# Fitting an antibody to a strand and loop of a DUF4783 protein

The surface this antibody covers centers on a beta strand, with an acidic loop at one end, a helix at the other and a tyrosine on another strand nearby. It belongs to a DUF4783 domain-containing protein from Chitinophagaceae. All structures and binding outcomes here come from computation, not measurement.

The target: MINMKKIFLLAGLGWLLMSFTVQSDTENIINSLKLGDAKAVAAYFDAYIDLTLPGKDDIKNIGKNQAGITLKSFFDDVGVNGFDLTSQRESGNTMYIAGKLQTKDKGYNITMLLKNRDGKHQIISVRIN

The starting antibody Fv: VH: EVQLVQSGAEVKKPGSSVKVSCKASGGTSSNYYISWVRQAPGQGLEWMGGIKPSKGKANYAQKFQGRVTITADESTSTAYMELSSLRSEDTAVYYCARTQGHWNPGNIESWGQGTLVTVSS VL: NFMLTQPHSVSESPGKTVTISCTRSSGSIDDYAVYWYQQRPGSAPTTVIYRGKDRASGVPDRFSGSIDSSSNSASLTISGLKTEDEADYYCQSGDFQRREAVFGGGTKLTVL

Predicted complex (target, then binder):
């Protein structure tokens, strides 16, 4: 006969593991921005994205890896150390996230557009100004 | 929708210059890029450079640096490509193409009809 | 800089499937979007595939594009081949470092 404490412990551990893995894509993206972790943000890029950085020309359809390198270079150059969310809304299969990146010198506005594909959100556009 | 109409065919002598125009109509956005692509007879497509008319800033393929000048007149919605020191190898059809926002890679929205430039003595 | 290499020509019978390859010589095919253009004789090119796999408006669903990172290549596949598909096909991507558009050499498709 299986021990009741072992059954309860296994069920509880399974529930905790399931809870740990259900964290939403948007929560993960927002937390990565708060940490200034451009690489973690870039993990949510679509295969190709549009990227606009302050004082630079728009970059259309840059590949995920190059976009990640470019975003990380910007975060490192300005010293991103936080993020304040100002707007988050979803309409149809499109999600919009806007807020302010924090640095020691000044804040930067950031706007992201995401596509929702069967509950999975992928970043298709990033604009920082 | 955006339509690109180019200037007519030209016959030029070696050593001279040619200036091809590309007039856009029907577009609404100022955030676009005009590229120039040429095709010699029986050959493939070759990107020459382009311009973002709202910024007046051009960029060029290294092969054509120093010989090509790309300009735009936003008031007339017209871009220009001027190729100098013409050689027989410059005989080609020259196309303009409109893309969104960036020199490359971009989504080409439309192509002009092409302009044949013939360089012969 | 890099080159995009395509076969010079391919041919196939009506109703069959053809695949045209586009191999990037250096750097990653995933660095930039890949576009495919169709050009019929005497005409300007038209876009058939953008962003590697997305069909342009009005392009039949028998046209498809794919990216294979392991072979560093893109492919255009045309199924249910029709005589009207006879054309030159070009792939195109970008060189980020040089800020240049890069075209493949082109492939003549013959439908026999």
């Amino acid at each position: 006969m299986i021990n009741m404490k072992k059954i309860f412990l296994l069920a509880g551990l399974g529930w905790l593991l399931m809870s740990f893995t259900v964290q939403s894509d948007t929560e993960n993206i927002i937390n990565s921005l708060k940490l200034g972790d451009a690489k973690a943000v870039a993990a949510y890029f679509d295969a190709y994205i549009d990227l606009t950085l302050p004082g630079k020309d728009d970059i259309k359809n840059i590949g995920k890896n190059q976009a990640g390198i470019t975003l990380k270079s910007f975060f490192d150059d300005v010293g991103v150390n936080g993020f304040d969310l100002t707007s988050q809304r979803e309409s149809g299969n499109t999600m919009y996230i806007a807020g302010k990146l924090q640095t020691k010198d000044k804040g930067y506005n950031i706007t992201m557009l995401l596509k929702n594909r069967d509950g999975k959100h992928q970043i298709i556009s990033v604009r920082i100004n | 929708e955006v339509q690109l109409v180019q200037s007519g065919a030209e016959v030029k002598k070696p050593g001279s210059s040619v200036k091809v125009s590309c007039k856009a109509s029907g577009g609404t956005s100022s955030n676009y890029y005009i590229s120039w692509v040429r095709q010699a007879p029986g050959q493939g497509l070759e990107w020459m450079g382009g311009i973002k008319p709202s910024k007046g800033k051009a960029n060029y393929a290294q092969k054509f640096q120093g010989r090509v000048t790309i300009t735009a007149d936003e008031s007339t919605s017209t871009a220009y490509m001027e190729l100098s020191s013409l050689r027989s190898e410059d005989t080609a059809v020259y196309y303009c193409a409109r893309t969104q926002g960036h020199w490359n890679p971009g989504n080409i929205e439309s192509w002009g009809q092409g302009t044949l430039v013939t360089v012969s003595s | 800089n890099f080159m995009l290499t395509q076969p010079h020509s391919v041919s196939e019978s009506p109703g069959k499937t053809v695949t045209i390859s586009c191999t990037r010589s250096s750097g990653s095919i995933d660095d930039y979007a890949v576009y495919w253009y169709q050009q019929r004789p005497g005409s300007a090119p038209t876009t058939v595939i953008y962003r590697g796999k997305d069909r342009a408006s009005g392009v039949p669903d028998r046209f498809s594009g794919s990216i294979d990172s392991s072979s560093n290549s893109a492919s255009l596949t045309i199924s249910g081949l029709k005589t009207e598909d006879e054309a030159d096909y070009y792939c195109q991507s970008g060189d980020f470092q040089r800020r240049e558009a890069v075209f493949g050499g082109g492939t003549k498709l013959t439908v026999l």

Antibody residues are marked heavy or light and numbered sequentially along each chain. Initially, light Asp31 and Ala33 form backbone hydrogen bonds with target Gly63 and Asn61, respectively, while heavy His102 rests against target Ile59 and Lys60. Each variant is built on and compared with the template, the best design so far.

## 1. Light Asp31Val and Tyr32Leu

Light Asp31 pairs with the backbone of target Gly63, and light Tyr32 only grazes the strand. Would Asp31Val with Tyr32Leu be a step backward?

No, it is a large predicted step forward, and this variant becomes the template. Valine keeps the backbone bond and meets target Gln66, while leucine settles against target Ile62. Closer packing probably helps, though neither mutation can be credited alone.

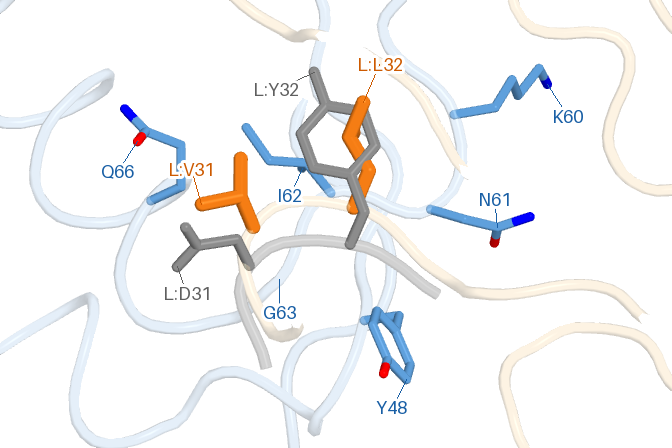
Light Asp31Val and Tyr32Leu, old side chains gray and new ones orange, with target residues including Ile62, Gly63 and Gln66 in blue. Each close-up shows one of several predicted models, with close polar atoms joined by dashes; the text counts only contacts that most of the models share.

## 2. Light Ala33Leu

Light Ala33 touches target Tyr48 and pairs with the backbone of target Asn61. True or false: Ala33Leu makes a weaker binder?

True, predicted binding is far weaker. No reliable bound structure emerges, but leucine may be too large for a spot where the backbones meet.

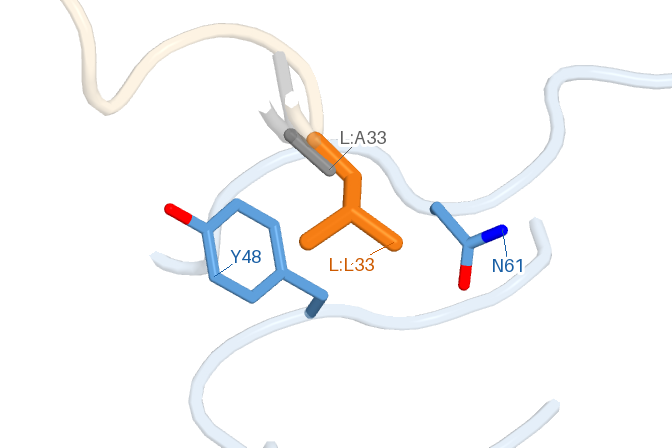
Light Ala33Leu beside target Tyr48 and Asn61.

## 3. Light Leu32Ile and Phe96Trp

Light Leu32 and Phe96 both touch target Ile62, and the phenylalanine also reaches target Ile59 and Gln66. Do Leu32Ile and Phe96Trp improve binding?

No, computed binding is much worse. Both positions lose their packing against target Ile62, suggesting that shape matters here as well as hydrophobicity.

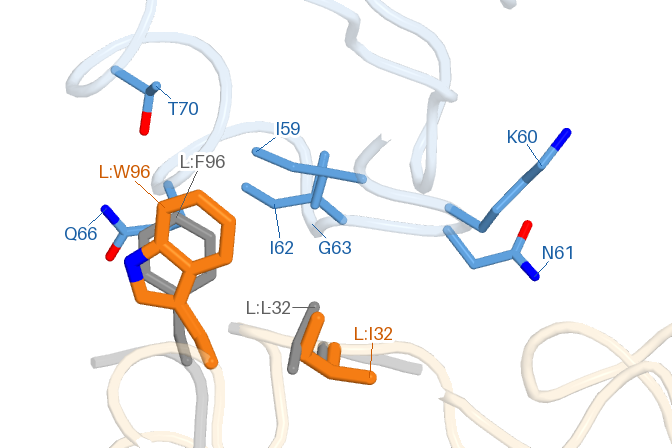
Light Leu32Ile and Phe96Trp near target Ile59, Ile62 and Gln66.

## 4. Light Ala33Leu and Phe96His

Light Ala33 meets target Tyr48 and Asn61, while light Phe96 covers target Ile59, Ile62 and Gln66. What consequence do Ala33Leu and Phe96His have?

Predicted binding becomes far weaker, and the antibody's placement is uncertain. Light Ala33Leu does this alone, so histidine's effect is unclear.

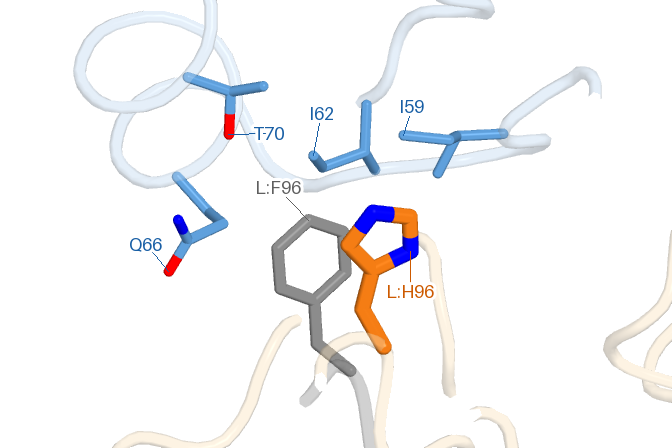
Light Phe96His, overlaid on the template's pose, with target Ile59, Ile62 and Gln66.

## 5. Light Leu32Phe

Light Leu32 leans on target Ile62. Does binding get worse or better with Leu32Phe?

Most likely neither, by prediction, so the template stays. The ring reaches both target Ile59 and Ile62, while the heavy chain gains some contacts and loses others. These changes may cancel out.

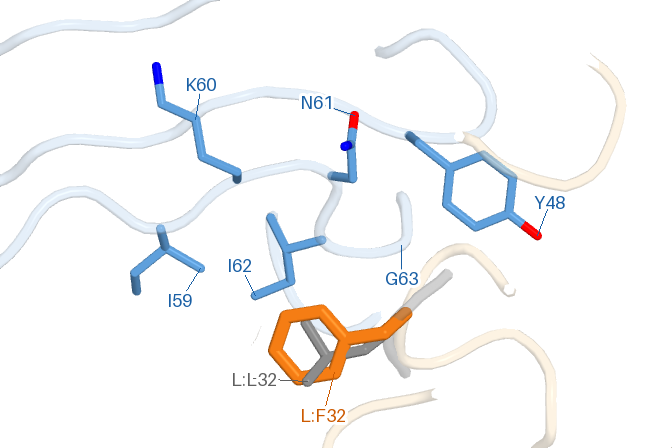
Light Leu32Phe alongside target Ile59, Asn61 and Ile62.

## 6. Light Leu32Trp

Light Leu32 still has target Ile62 as its partner. Would Leu32Trp be a step backward?

Yes, modelled binding worsens sharply. The complex cannot be modelled with confidence, but tryptophan plausibly overfills a space that accepts leucine or phenylalanine.

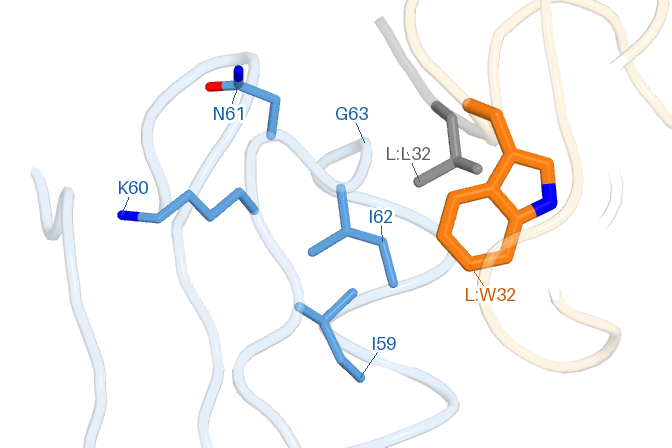
Light Leu32Trp with the target strand from Ile59 to Gly63.

## 7. Heavy Gln100Arg and light Val31Lys

Heavy Gln100 brushes target Lys60, and light Val31 contacts target Gly63 and Gln66. True or false: heavy Gln100Arg with light Val31Lys weakens binding?

False; predicted binding hardly shifts, and the template stands. Arginine remains peripheral, and heavy His102 loses a hydrogen bond to target Asp58. Lysine preserves valine's contacts, perhaps because its hydrocarbon stem offers a similar surface.

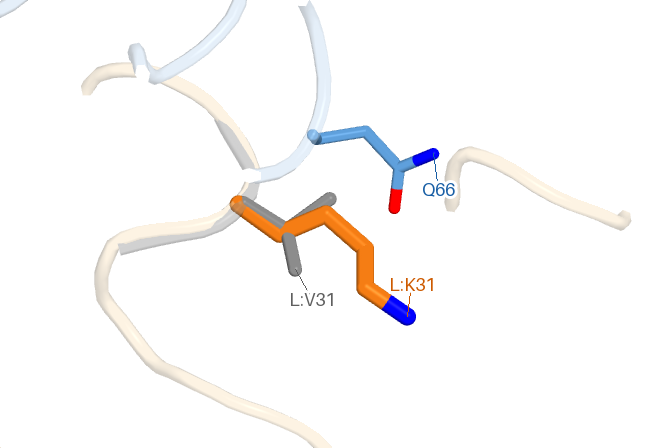
Light Val31Lys next to target Gln66.

## 8. Heavy Lys52Arg and light Arg51Trp

Heavy Lys52 scarcely reaches target Asp58, while light Arg51 hydrogen-bonds to target Asn61 and the backbone of target Tyr48. Do heavy Lys52Arg and light Arg51Trp make the antibody bind better?

No, it is predicted to bind worse. The new arginine forms a salt bridge with target Asp57, but tryptophan gives up the hydrogen bonds. That loss may outweigh the gain.

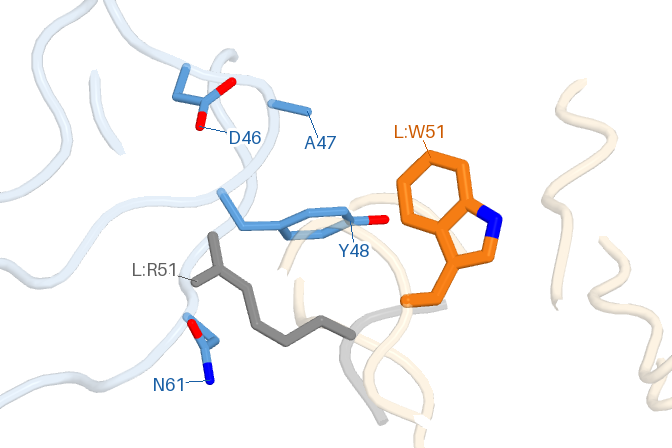
Light Arg51Trp near target Asp46, Tyr48 and Asn61.

## 9. Light Tyr35Trp and Phe96Tyr

Light Tyr35 hydrogen-bonds to target Asn61, and light Phe96 lies against target Ile59, Ile62 and Gln66. What do Tyr35Trp and Phe96Tyr do to binding?

Computed binding becomes weaker. Tryptophan touches target Asn61 without the hydrogen bond, and the new tyrosine loses target Gln66. Either could be responsible.

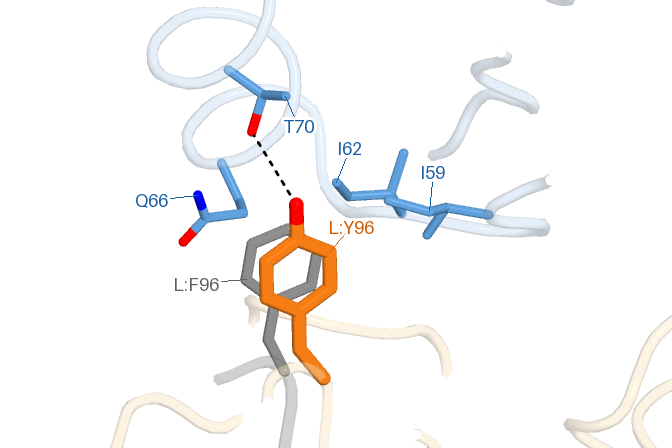
Light Phe96Tyr with target Ile59, Ile62 and Gln66.

## 10. Heavy His102Asp

Heavy His102 lies along target Asp58, Ile59 and Lys60, hydrogen-bonding to that stretch of backbone. Is binding worse or better with His102Asp?

Better, the prediction says, and this becomes the template. Aspartate pairs backbone to backbone with target Asp58, and both it and heavy Trp103 press against target Asp57. The new fit apparently outweighs the repulsion between neighboring negative charges.

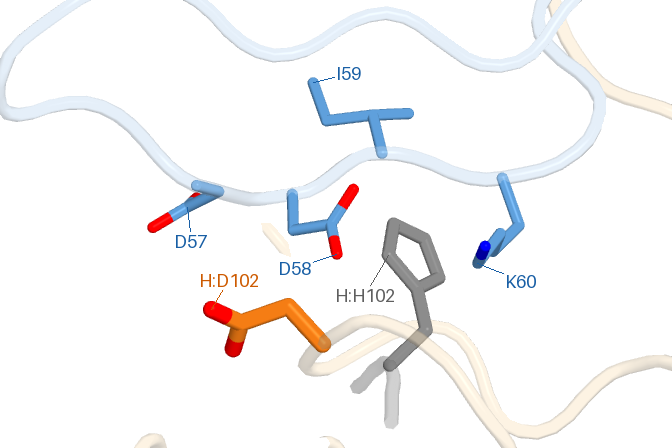
Heavy His102Asp beside target Asp57, Asp58, Ile59 and Lys60.

## 11. Light Gly94Ser

Light Gly94 has no lasting contact with the target. Would Gly94Ser be a step backward?

Yes, predicted binding falls steeply. Serine makes no steady contact either, yet heavy Asp102 loses its backbone pairing with target Asp58 as other heavy-chain contacts form. Glycine may permit a loop shape that supports the interface indirectly.

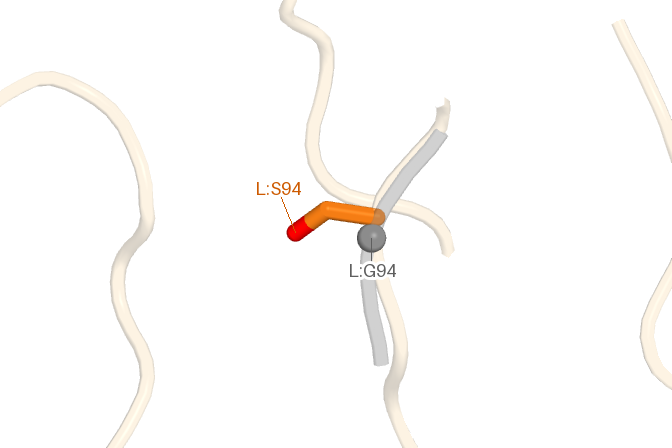
Light Gly94Ser, with no target residue near enough to show.

## 12. Heavy Lys52Arg and light Phe96Leu

Heavy Lys52 now lacks a steady partner, while light Phe96 touches target Ile59, Ile62 and Gln66. True or false: heavy Lys52Arg with light Phe96Leu makes a weaker binder?

False, it is predicted to be stronger, and both mutations enter the template. Heavy Arg52 and Lys55 form salt bridges with target Asp58, although heavy Lys57 loses its bridge to target Asp57. Leucine retains only target Gln66. Charge pairing may explain the gain, but neither mutation is tested alone.

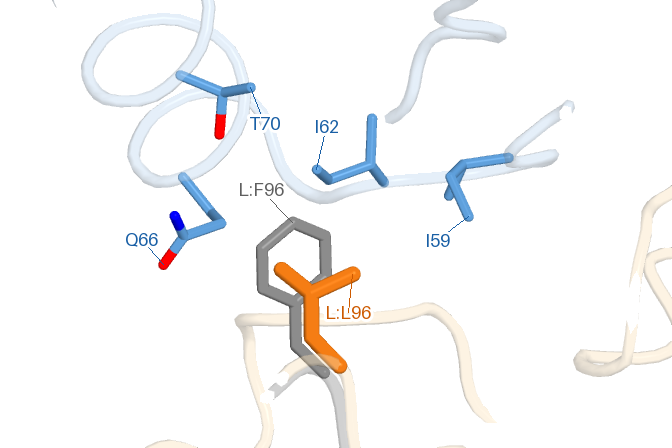
Light Phe96Leu near target Ile59, Ile62 and Gln66.

## 13. Heavy Asp102Tyr and light Arg51Thr

Heavy Asp102 sits against target Asp57 and Asp58, and light Arg51 now forms a salt bridge with target Asp46. Do heavy Asp102Tyr and light Arg51Thr improve binding?

No, modelled binding drops. Threonine cannot keep that bridge, tyrosine lacks aspartate's hydrogen bonds, and the bridges to target Asp58 disappear. Tyrosine's new packing on target Ile59 and Lys60 seems insufficient compensation.

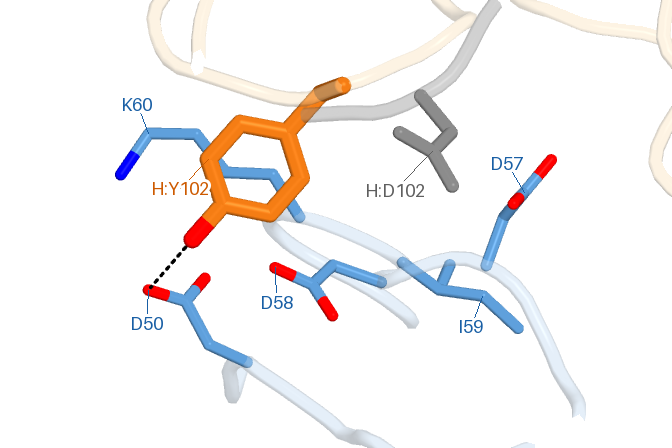
Heavy Asp102Tyr with target Asp57, Asp58, Ile59 and Lys60.

## 14. Heavy Trp103Tyr

Heavy Trp103 hydrogen-bonds to target Asp57 and touches target Ile59. What consequence does Trp103Tyr have?

Binding is expected to weaken. Tyrosine trades target Asp57 for Asp58, while heavy Asp102 and Lys55 lose their bonds to the latter. The larger tryptophan ring may hold this network in position.

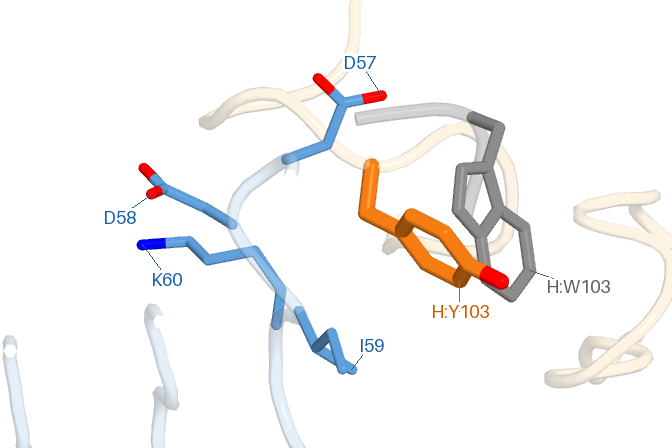
Heavy Trp103Tyr beside target Asp57, Asp58 and Ile59.

## 15. Light Ala33Ser

Light Ala33 nestles against target Tyr48 and Asn61. Does binding get worse or better with Ala33Ser?

Much worse, according to the prediction. Serine keeps alanine's contacts, so these do not explain the drop. Burying a polar hydroxyl is one possible cost.

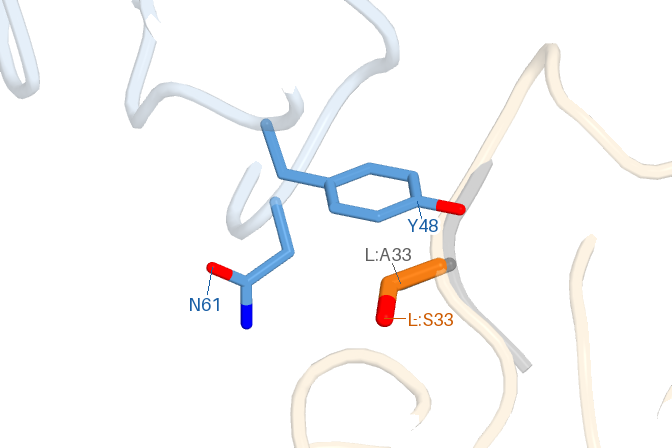
Light Ala33Ser with target Tyr48 and Asn61.

## 16. Heavy Asp102Phe and light Ala33Ser

Heavy Asp102 bonds to the backbone of target Asp58, and light Ala33 to that of target Asn61. Would heavy Asp102Phe with light Ala33Ser be a step backward?

Yes, predicted binding worsens greatly. Serine keeps its backbone bond, but phenylalanine loses target Asp58, and heavy Trp103 lets go of target Asp57. Since serine alone is very costly, phenylalanine's share is uncertain.

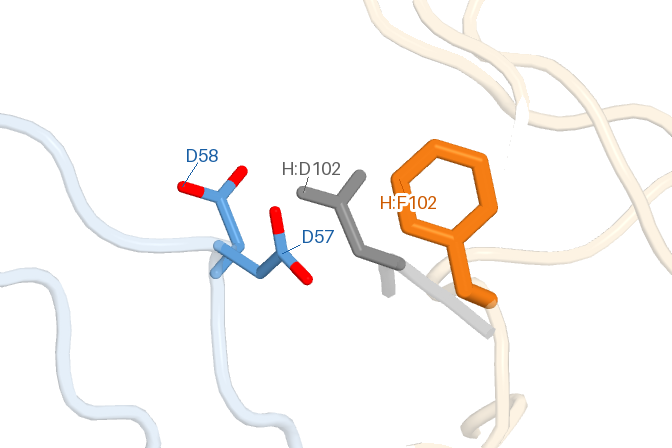
Heavy Asp102Phe near target Asp57 and Asp58.

## The resulting antibody

Variant 12 is the best design, with predicted binding far better than the start. It carries heavy Lys52Arg and His102Asp, plus light Asp31Val, Tyr32Leu and Phe96Leu.

Its sequence: VH: EVQLVQSGAEVKKPGSSVKVSCKASGGTSSNYYISWVRQAPGQGLEWMGGIRPSKGKANYAQKFQGRVTITADESTSTAYMELSSLRSEDTAVYYCARTQGDWNPGNIESWGQGTLVTVSS VL: NFMLTQPHSVSESPGKTVTISCTRSSGSIDVLAVYWYQQRPGSAPTTVIYRGKDRASGVPDRFSGSIDSSSNSASLTISGLKTEDEADYYCQSGDLQRREAVFGGGTKLTVL

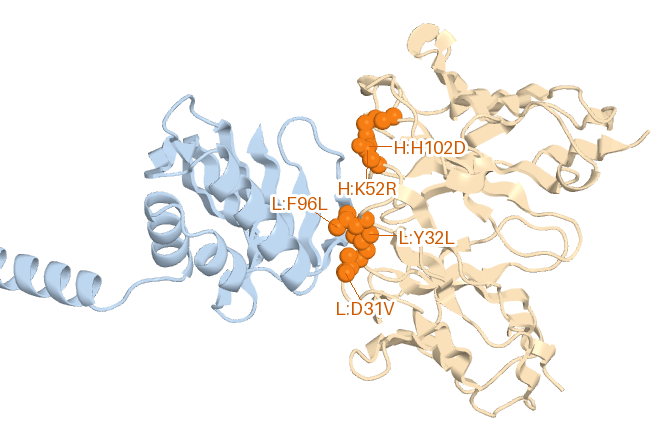
The final complex, target pale blue and antibody pale orange, with side chains changed from the start as orange spheres.

## What this target wants

Along the strand, the predictions favor backbone pairing from light positions 31 and 33, supported by closely fitting side chains. Light 33 prefers alanine to either leucine or serine. Light 32 suits leucine or phenylalanine against target Ile62, while light 31 appears to accept valine or lysine. Leucine serves at light 96, at least alongside heavy Arg52. Light Tyr35 and Arg51 supply polar contacts to target Asn61 and Asp46 that seem worth keeping, though each is replaced only together with another mutation.

At the acidic loop, the predictions favor positive side chains at heavy 52 and 55 facing target Asp58, and tryptophan at heavy 103 against target Asp57. They also favor aspartate at heavy 102, which bonds to the target backbone despite the nearby negative charge.

They argue against tryptophan at light 32, swapping polar contacts for aromatic bulk, and serine in place of light Gly94, which matters even without steadily touching the target.